# Nanobody replacements against a Mesorhizobium DUF4440 protein

The nanobody covered a largely helical surface of a DUF4440 domain-containing protein from Mesorhizobium sp., together with neighboring strands and loops. Charged side chains there were interspersed with patches of leucine, tyrosine and methionine.

Target sequence: MLKDDRVTEMLASWRDYFNQRLPDLLLDLYSTDATFFGTSKSGLHRGASEIRSYFPSTYEVSFREWDVIPVASDSLLVIGTYVFGKDQPGGRDQLPARFSFVLRMDGGRLRILHHHSSLEPDG

Starting nanobody: QVQLQESGGGLVQAGGSLRLSCAASGNTESIYVMGWYRQAPGKERELVAGILSSGTTAYADSVKGRFTISRDNAKNTVYLQMNSLKPEDTAVYYCAVSGLLLDLSGPSTRYWGQGTQVTVSS

Predicted complex (target, then binder):
């Protein structure tokens, strides 16, 4: 599957802002009308305020693999896997997960319109 | 295209201060975020502070209260004031910016400076 430099930079920024616990910068990657299904909290988070309330996390993220699928002249679907990790007594906790981003070009910015995250099932 | 020129690095004793500058030239009107990253030997590059075009600033926990990022829009320059420096702050510091995209098919609009060394002796 093709890698896209702009998507790679978006994911790197998302990782950096998430891992450094910088929710104001992380939210700048989302559209103001974005929607989000998070890994650890139930329900749909809609709009900047609800999405911001999900962060920061005590986990760190590492993106593993992803594919970029053009879906319209102004939009991309990014599908892939990442791992959330956290040091705990007795070792590092690791939670493999799957993600989808719908990215839309808006005013020269490629922003997240929708983010879905779910734990990878066992086996 | 944007070019970045860092300055202000050097050697300083623990507890001291340094001020880094990053001057941007070229197509600077499209820049929407500027930031400072650092990379210590054997470690991954990490973001330490960022500033959006709106003026919103953010800081990594390791530097909060000690470092201040600011921007002079007329000069297209971002600054990092580093106070109460610790040996752990020793790294190459990089300025980075992101600019607006024309379309989805164009090149990356992420630009990096060459880096400036900061060394904090104990």
């Amino acid at each position: 599957m093709l890698k896209d430099d702009r998507v790679t930079e978006m994911l790197a920024s998302w990782r950096d802002y998430f891992n450094q616990r910088l929710p104001d910068l992380l939210l700048d990657l989302y559209s103001t009308d974005a929607t989000f299904f998070g890994t650890s909290k139930s329900g749909l988070h809609r709009g900047a305020s609800e999405i911001r309330s999900y962060f920061p996390s005590t986990y760190e993220v590492s993106f593993r693999e992803w594919d970029v699928i053009p879906v319209a002249s102004d939009s991309l679907l990014v599908i892939g896997t990442y791992v959330f990790g956290k040091d705990q007594p007795g070792g590092r906790d690791q939670l493999p997960a799957r993600f989808s981003f719908v990215l839309r070009m808006d005013g020269g910015r490629l922003r997240i319109l929708h983010h879905h995250s779910s734990l990878e099932p066992d086996g | 295209q944007v070019q970045l020129q860092e300055s202000g690095g050097g050697l300083v004793q623990a507890g001291g201060s340094l001020r880094l500058s990053c001057a941007a030239s070229g197509n600077t009107e499209s820049i929407y975020v500027m930031g400072w990253y650092r990379q210590a030997p054997g470690k991954e590059r990490e973001l330490v502070a960022g500033i959006l075009s709106s003026g919103t600033t953010a800081y990594a926990d390791s530097v909060k209260g000690r470092f201040t990022i600011s921007r002079d829009n007329a000069k297209n320059t971002v600054y990092l004031q580093m106070n109460s420096l610790k040996p752990e702050d020793t790294a190459v510091y990089y300025c980075a910016v992101s600019g607006l995209l024309l379309d989805l098919s164009g090149p990356s609009t992420r630009y990096w400076g060459q880096g400036t060394q900061v060394t904090v002796s104990s």

Every statement about binding is a prediction drawn from modeled structures, and neither structures nor outcomes were measured. Numbering runs sequentially along each chain rather than following an antibody scheme. All replacements were in the binder, each mutant being built on and compared with the best design so far.

## Mutant 1

Gly50Val with Leu104Val was predicted to bind more weakly. In CDR2, Val50 rested against target Leu25, which glycine had only grazed. In CDR3, Leu104 had nestled among target Asp74, Ser75, Leu76, Met105 and Leu110. The shorter valine lost Ser75, Leu110 and a backbone hydrogen bond to target Arg6, suggesting a less well filled pocket despite new contacts nearby.

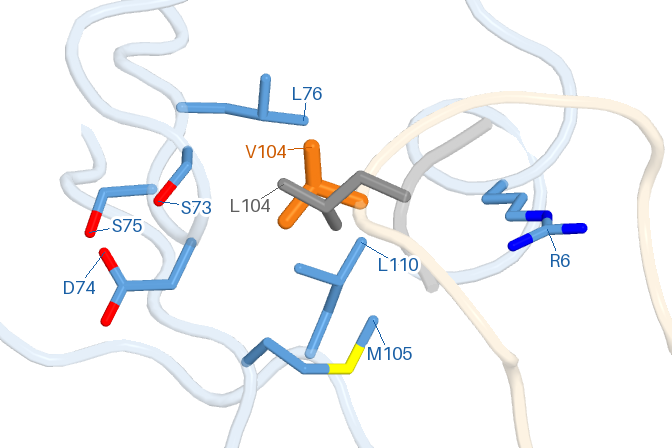
Leu104Val near target Arg6, Leu76 and Met105, with the old side chain gray, the new one orange and target residues blue. The close-ups each come from a single predicted structure, whose polar contacts are dashed; the text follows the consensus of the predictions, so the two can differ.

## Mutant 2

Leu52Met with Leu104Tyr gave a much poorer predicted binder. Leu52 in CDR2 had lain against target Leu25 and Asp28. The mutant could not be placed reliably, so crowding by tyrosine in the Leu104 pocket remained only a possibility.

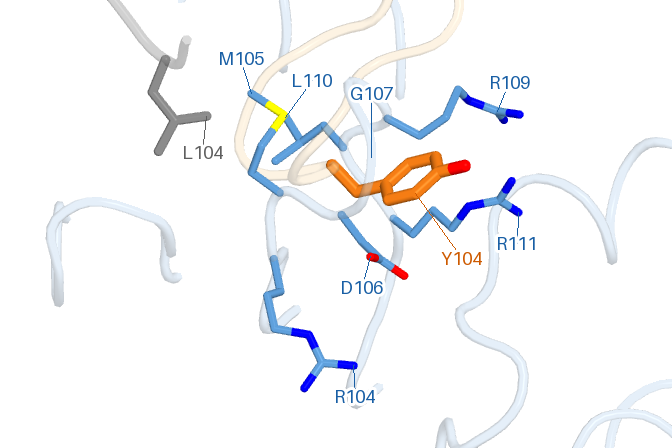
Leu104Tyr overlaid on the earlier pose, near target Met105, Arg109 and Leu110.

## Mutant 3

Combining Gly50Ser and Gly106Asp weakened predicted binding sharply and left no dependable model of the complex. The backbone of Gly106 in CDR3 had hydrogen-bonded to target Arg6, perhaps in a conformation that other residues adopt less easily.

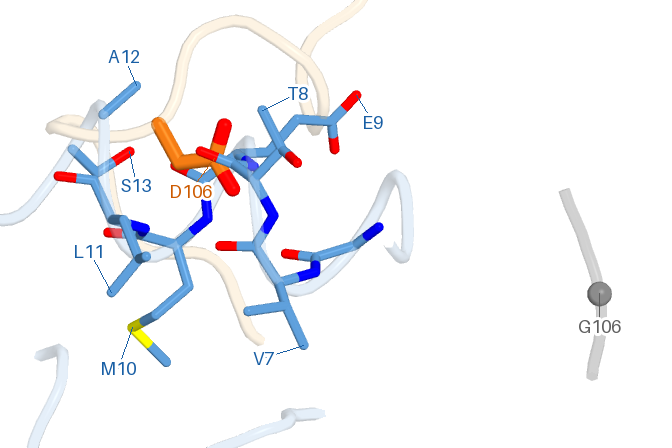
Gly106Asp overlaid on the earlier pose, near target Arg6 and Glu9.

## Mutant 4

The Leu104Trp and Ser108Val mutant was predicted to bind far more weakly, with an uncertain pose. Tryptophan may have been too large for the leucine's pocket, and valine lacked the hydroxyl that Ser108 in CDR3 had offered target Glu9.

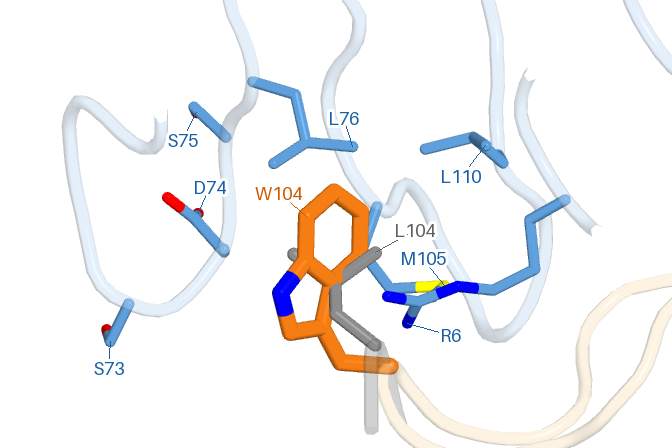
Leu104Trp beside target Asp74, Leu76, Met105 and Leu110.

## Mutant 5

Leu100Met with Gly106His was a poorer predicted binder. Met100 in CDR3 preserved the leucine's contacts with target Gly108 and Arg109, whereas His106 lost the backbone hydrogen bond to target Arg6. That loss may have outweighed a new bond between binder Arg110 and target Ser13.

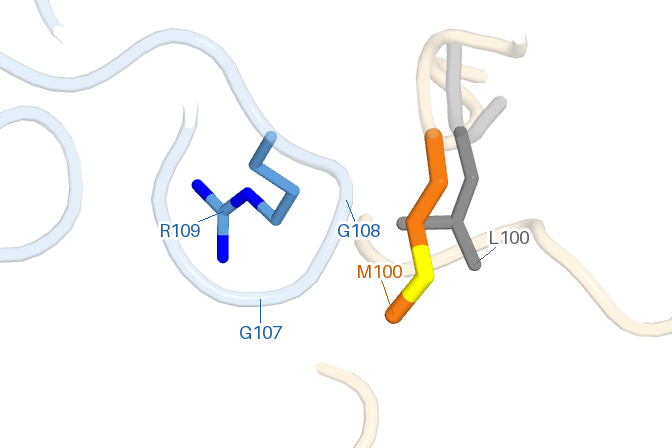
Leu100Met beside target Gly107, Gly108 and Arg109.

## Mutant 6

Predicted binding fell steeply with Gly106Tyr and Ser108Thr. The original residues had hydrogen-bonded to target Arg6 and Glu9, respectively. Threonine retained a hydroxyl, but the added bulk at either position may have disturbed the loop, and no trustworthy pose emerged.

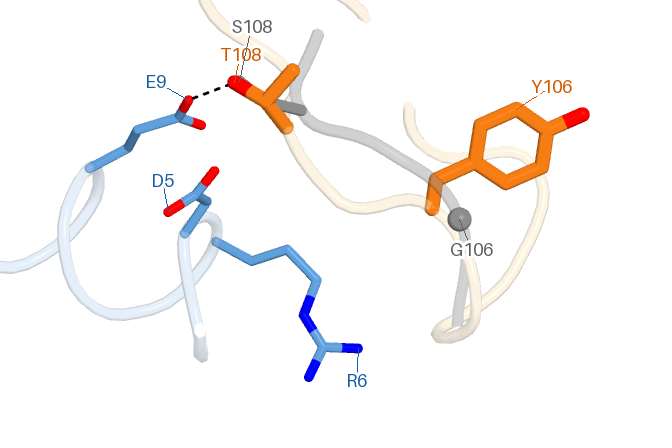
Ser108Thr and Gly106Tyr near target Asp5, Arg6 and Glu9.

## Mutant 7

Leu101Trp and Ser108Arg produced a much poorer predicted binder whose placement was unresolved. Leu101 in CDR3 had touched target Arg6 and Met105 while its backbone bonded to target Gly108. Two large side chains may have crowded this region, even though arginine could in principle pair with target Glu9.

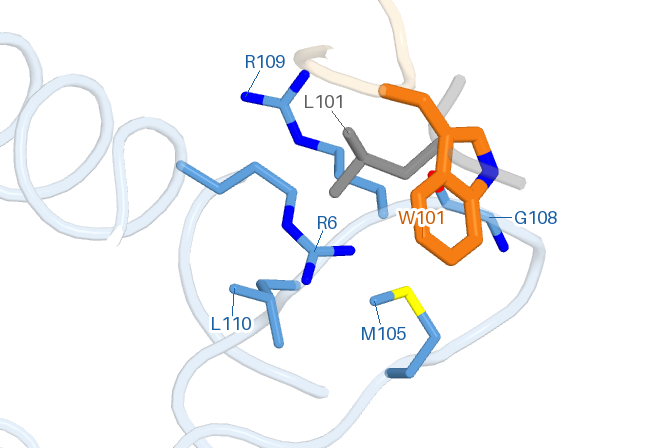
Leu101Trp among target Arg6, Met105 and Gly108.

## Mutant 8

With Tyr32Asn and Ala58Glu, the nanobody was predicted to bind more weakly. Asn32 in CDR1 kept the tyrosine's contact with target Arg109 and hydrogen-bonded to it and to Asp28. In CDR2, Ala58 had touched target Leu22 and Leu25; Glu58 also reached Pro23 and Asp24 and bonded to the backbone of Asp24 and Leu25.

Glu58 lay near the like charge of Asp24, and binder Leu104 lost target Leu110, but the contacts did not clearly explain the decline.

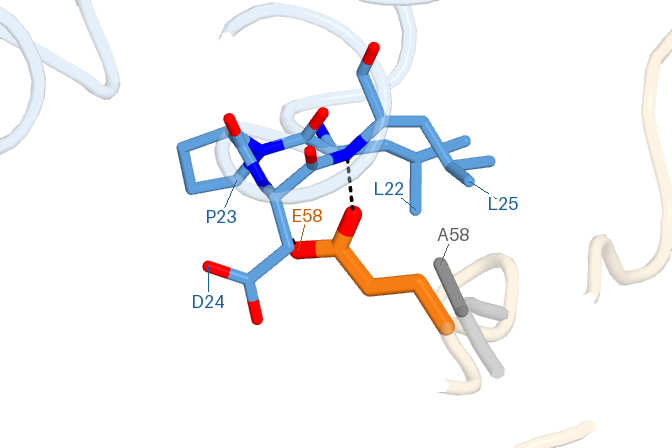
Ala58Glu beside target Leu22, Pro23, Asp24 and Leu25.

## Mutant 9

Tyr32Arg with Ser108Asn was predicted to bind much more weakly. The first replacement put a positive charge where tyrosine had met target Arg109, and the second enlarged the partner of target Glu9. Without a reliable pose, repulsion and poor fit were both conjectures.

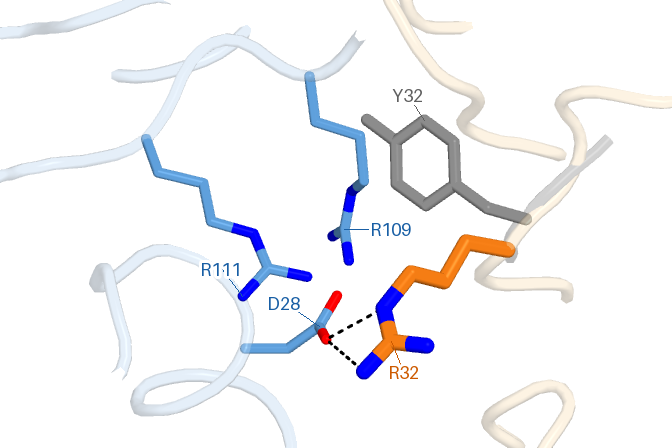
Tyr32Arg near target Asp28, Arg109 and Arg111.

## Mutant 10

Pairing Tyr32Asn with Leu104Pro gave a far poorer predicted binder and no convincing complex. Asn32 had been compatible with a defined pose in mutant 8, which cast suspicion on proline: it restricts the backbone and lacks leucine's reach toward target Leu76 and Met105.

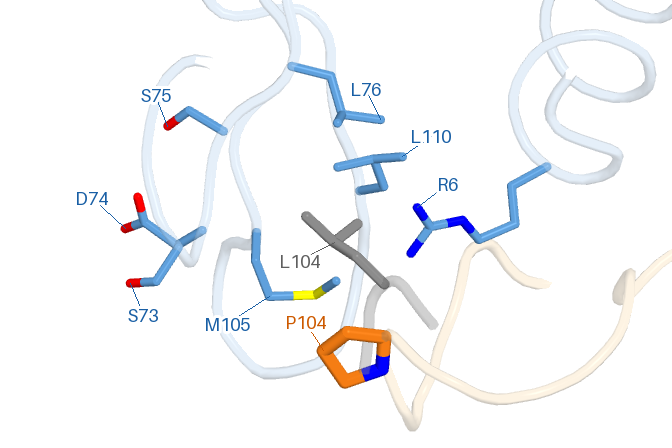
Leu104Pro near target Arg6, Leu76 and Met105.

## Mutant 11

Tyr32Thr and Ala58Leu greatly weakened predicted binding, leaving the pose in doubt. Threonine removed the ring that had met target Arg109. Leucine might have seemed suited to target Leu22 and Leu25, but its side chain could not hydrogen-bond to the nearby backbone.

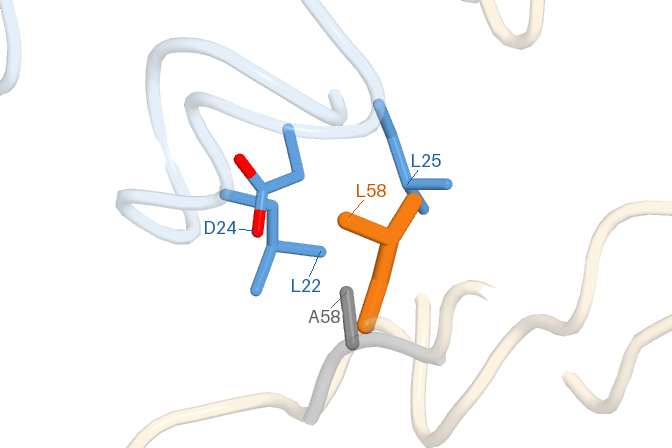
Ala58Leu overlaid on the earlier pose, near target Leu22, Asp24 and Leu25.

## Mutant 12

Leu100Ile with Leu104Lys was also a much poorer predicted binder, with no settled placement. Isoleucine altered the branching beside target Gly108 and Arg109. Lysine brought a charge into a largely nonpolar pocket, plausibly a cost despite the adjacent target Asp74.

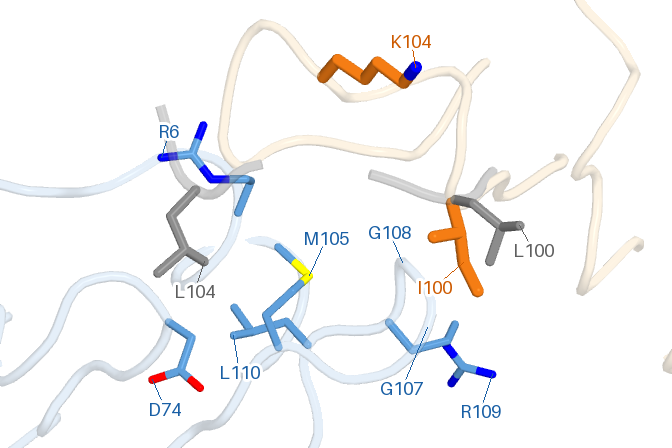
Leu104Lys and Leu100Ile overlaid on the earlier pose, near target Asp74, Met105, Gly108 and Arg109.

## Mutant 13

The mutant carrying Ala58Asp and Thr109Leu was predicted to bind more tightly and became the best design so far. Asp58 kept alanine's contacts and hydrogen-bonded to the backbone of target Asp24 and Leu25, despite the nearby negative charge of Asp24. Glu58 had bonded similarly in a weaker mutant, so these bonds alone did not ensure a gain.

In CDR3, Thr109 had grazed target Glu9, whereas Leu109 made no consistent contact. Framework Tyr37 and Leu47 newly engaged target Asp16, and binder Ser108 traded its bond to target Glu9 for contact with Asp5. Neither replacement could be credited separately, and both were carried forward.

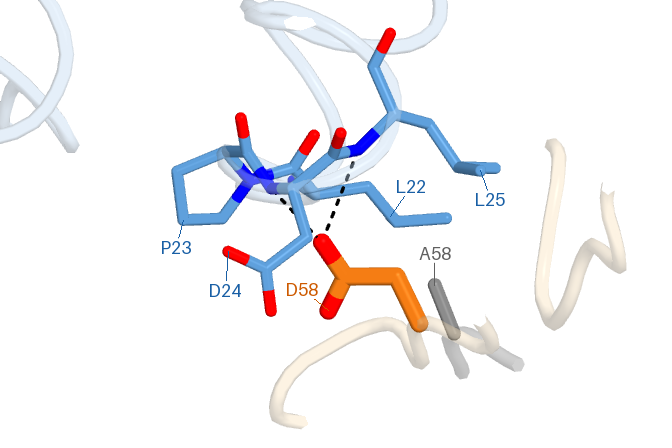
Ala58Asp beside target Leu22, Pro23, Asp24 and Leu25.

## Mutant 14

Adding Ser98Asp and Leu101Gly gave a better predicted binder, and both were retained in the new best design so far. In CDR3, Ser98 had brushed target Glu9, while Asp98 lightly touched Ser13, Tyr17 and Arg109. Gly101 gave up contact with target Arg6 and Met105 but kept the backbone bond to Gly108.

Target Arg6 lost its bond to binder Leu104, gained one to the backbone of Pro107 and met Leu109. Binder Arg110 bonded to target Ser13. Removing the leucine side chain may have let the loop settle differently, although its effect was not isolated.

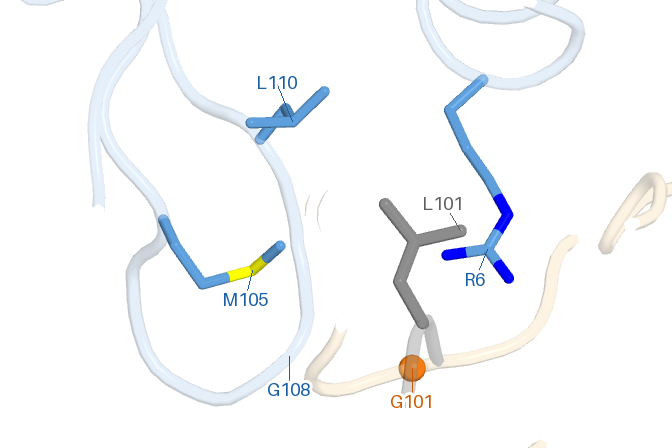
Leu101Gly near target Arg6, Met105, Gly108 and Leu110.

## Mutant 15

Tyr32Ser with the reversion Asp98Ser was predicted to bind far more weakly. In the best design so far, Tyr32 lay against target Asp28 and Arg109 and hydrogen-bonded to Asp28 and Arg111. The mutant adopted a different pose, with Ser32 skimming target Asp16 and Ser98 bonding to Gln20, consistent with the loss of a tyrosine anchor.

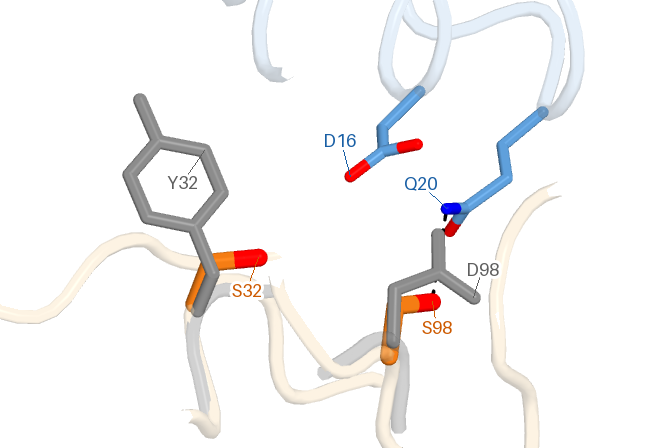
Tyr32Ser and Asp98Ser near target Asp16 and Gln20, with the old binder overlaid on the new pose.

## Mutant 16

Ser105Thr and Arg110Ser in CDR3 made a much poorer predicted binder. Ser105 had skirted target Asp4 and Arg6, while Thr105 touched Met1. Ser110 lost arginine's contact with target Glu9 and its bond to Ser13, and binder Leu47 and Leu109 lost contacts too. Binder Asp98 now lay near target Glu9, suggesting that the arginine had offset their like charges.

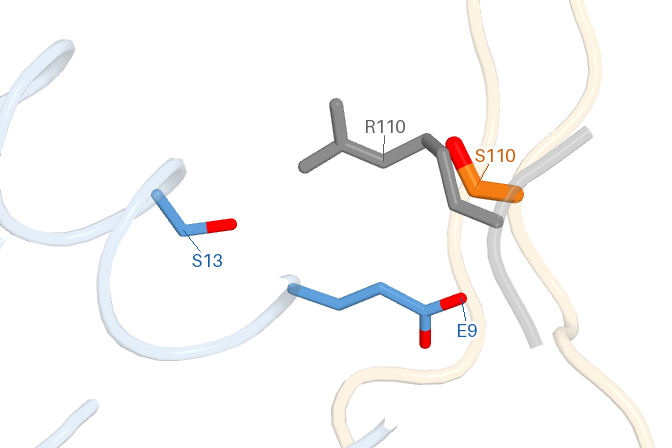
Arg110Ser near target Glu9 and Ser13.

## Mutant 17

Predicted binding was far weaker with Tyr32His and Gly50Ile, and the complex was poorly defined. Histidine may not have reached the tyrosine's partners, target Asp28 and Arg111, and isoleucine added bulk where glycine had sat beside target Leu22 and Leu25.

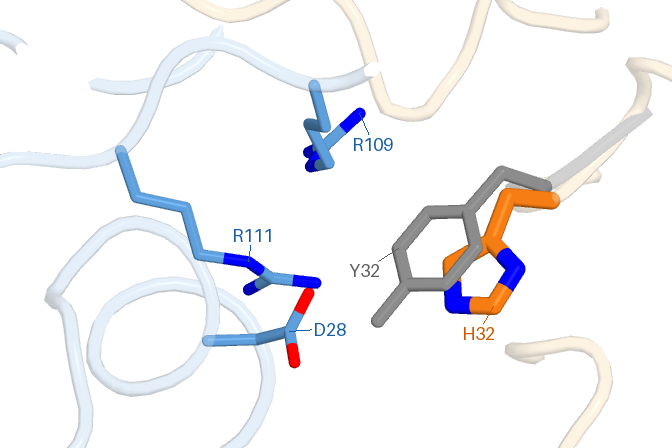
Tyr32His overlaid on the earlier pose, near target Asp28, Arg109 and Arg111.

## Mutant 18

Val33Leu with Leu104Arg was predicted to bind much more weakly and yielded no credible pose. Val33 in CDR1 had only brushed target Tyr17 and Arg109. Arginine probably suited the pocket at target Leu76 and Met105 poorly, although the two effects could not be separated.

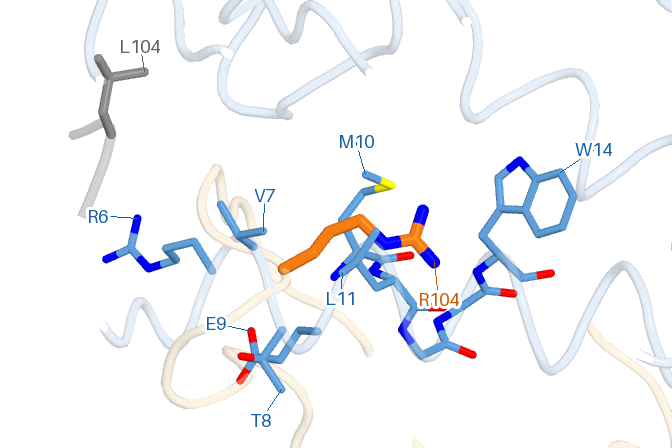
Leu104Arg overlaid on the earlier pose, near target Arg6, Glu9 and Met10.

## The final design and the target's preferences

Mutant 14 was the best design overall, carrying Ala58Asp, Ser98Asp, Leu101Gly and Thr109Leu. It had a confidently modeled interface and was predicted to bind far more tightly than the starting nanobody.

Final nanobody: QVQLQESGGGLVQAGGSLRLSCAASGNTESIYVMGWYRQAPGKERELVAGILSSGTTDYADSVKGRFTISRDNAKNTVYLQMNSLKPEDTAVYYCAVDGLGLDLSGPSLRYWGQGTQVTVSS

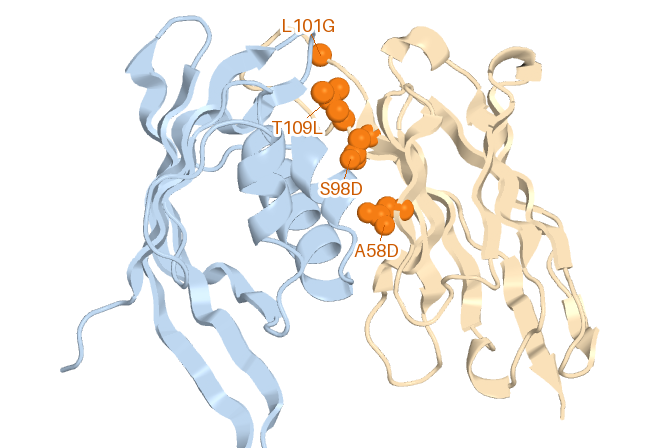
The final complex, with the target pale blue, the binder pale orange and side chains differing from the start as orange spheres.

Because replacements came in pairs, single-position preferences remained inferences. In CDR3, the predictions favored Leu104 against target Leu76 and Met105, Leu100 against Gly108 and Arg109, and Arg110 beside Glu9 and Ser13. They also favored a compact loop containing Gly101, Gly106 and Ser108, with backbone bonds to target Arg6 and Gly108. Asp98 and Leu109 accompanied gains.

Elsewhere, the favored binder placed Tyr32 among target Asp28, Arg109 and Arg111, Leu52 against Leu25, and a short Asp58 at the backbone of Asp24 and Leu25. The framework contributed as well: Tyr37 bonded to target Asp16, Glu46 to Gln20, Leu47 covered Tyr17 and Leu22, and Asp61 formed a salt bridge with Arg21.

The predictions argued against replacing binder Tyr32 or Leu104, removing the arginine at 110, or adding bulk at positions 50, 101, 106 and 108.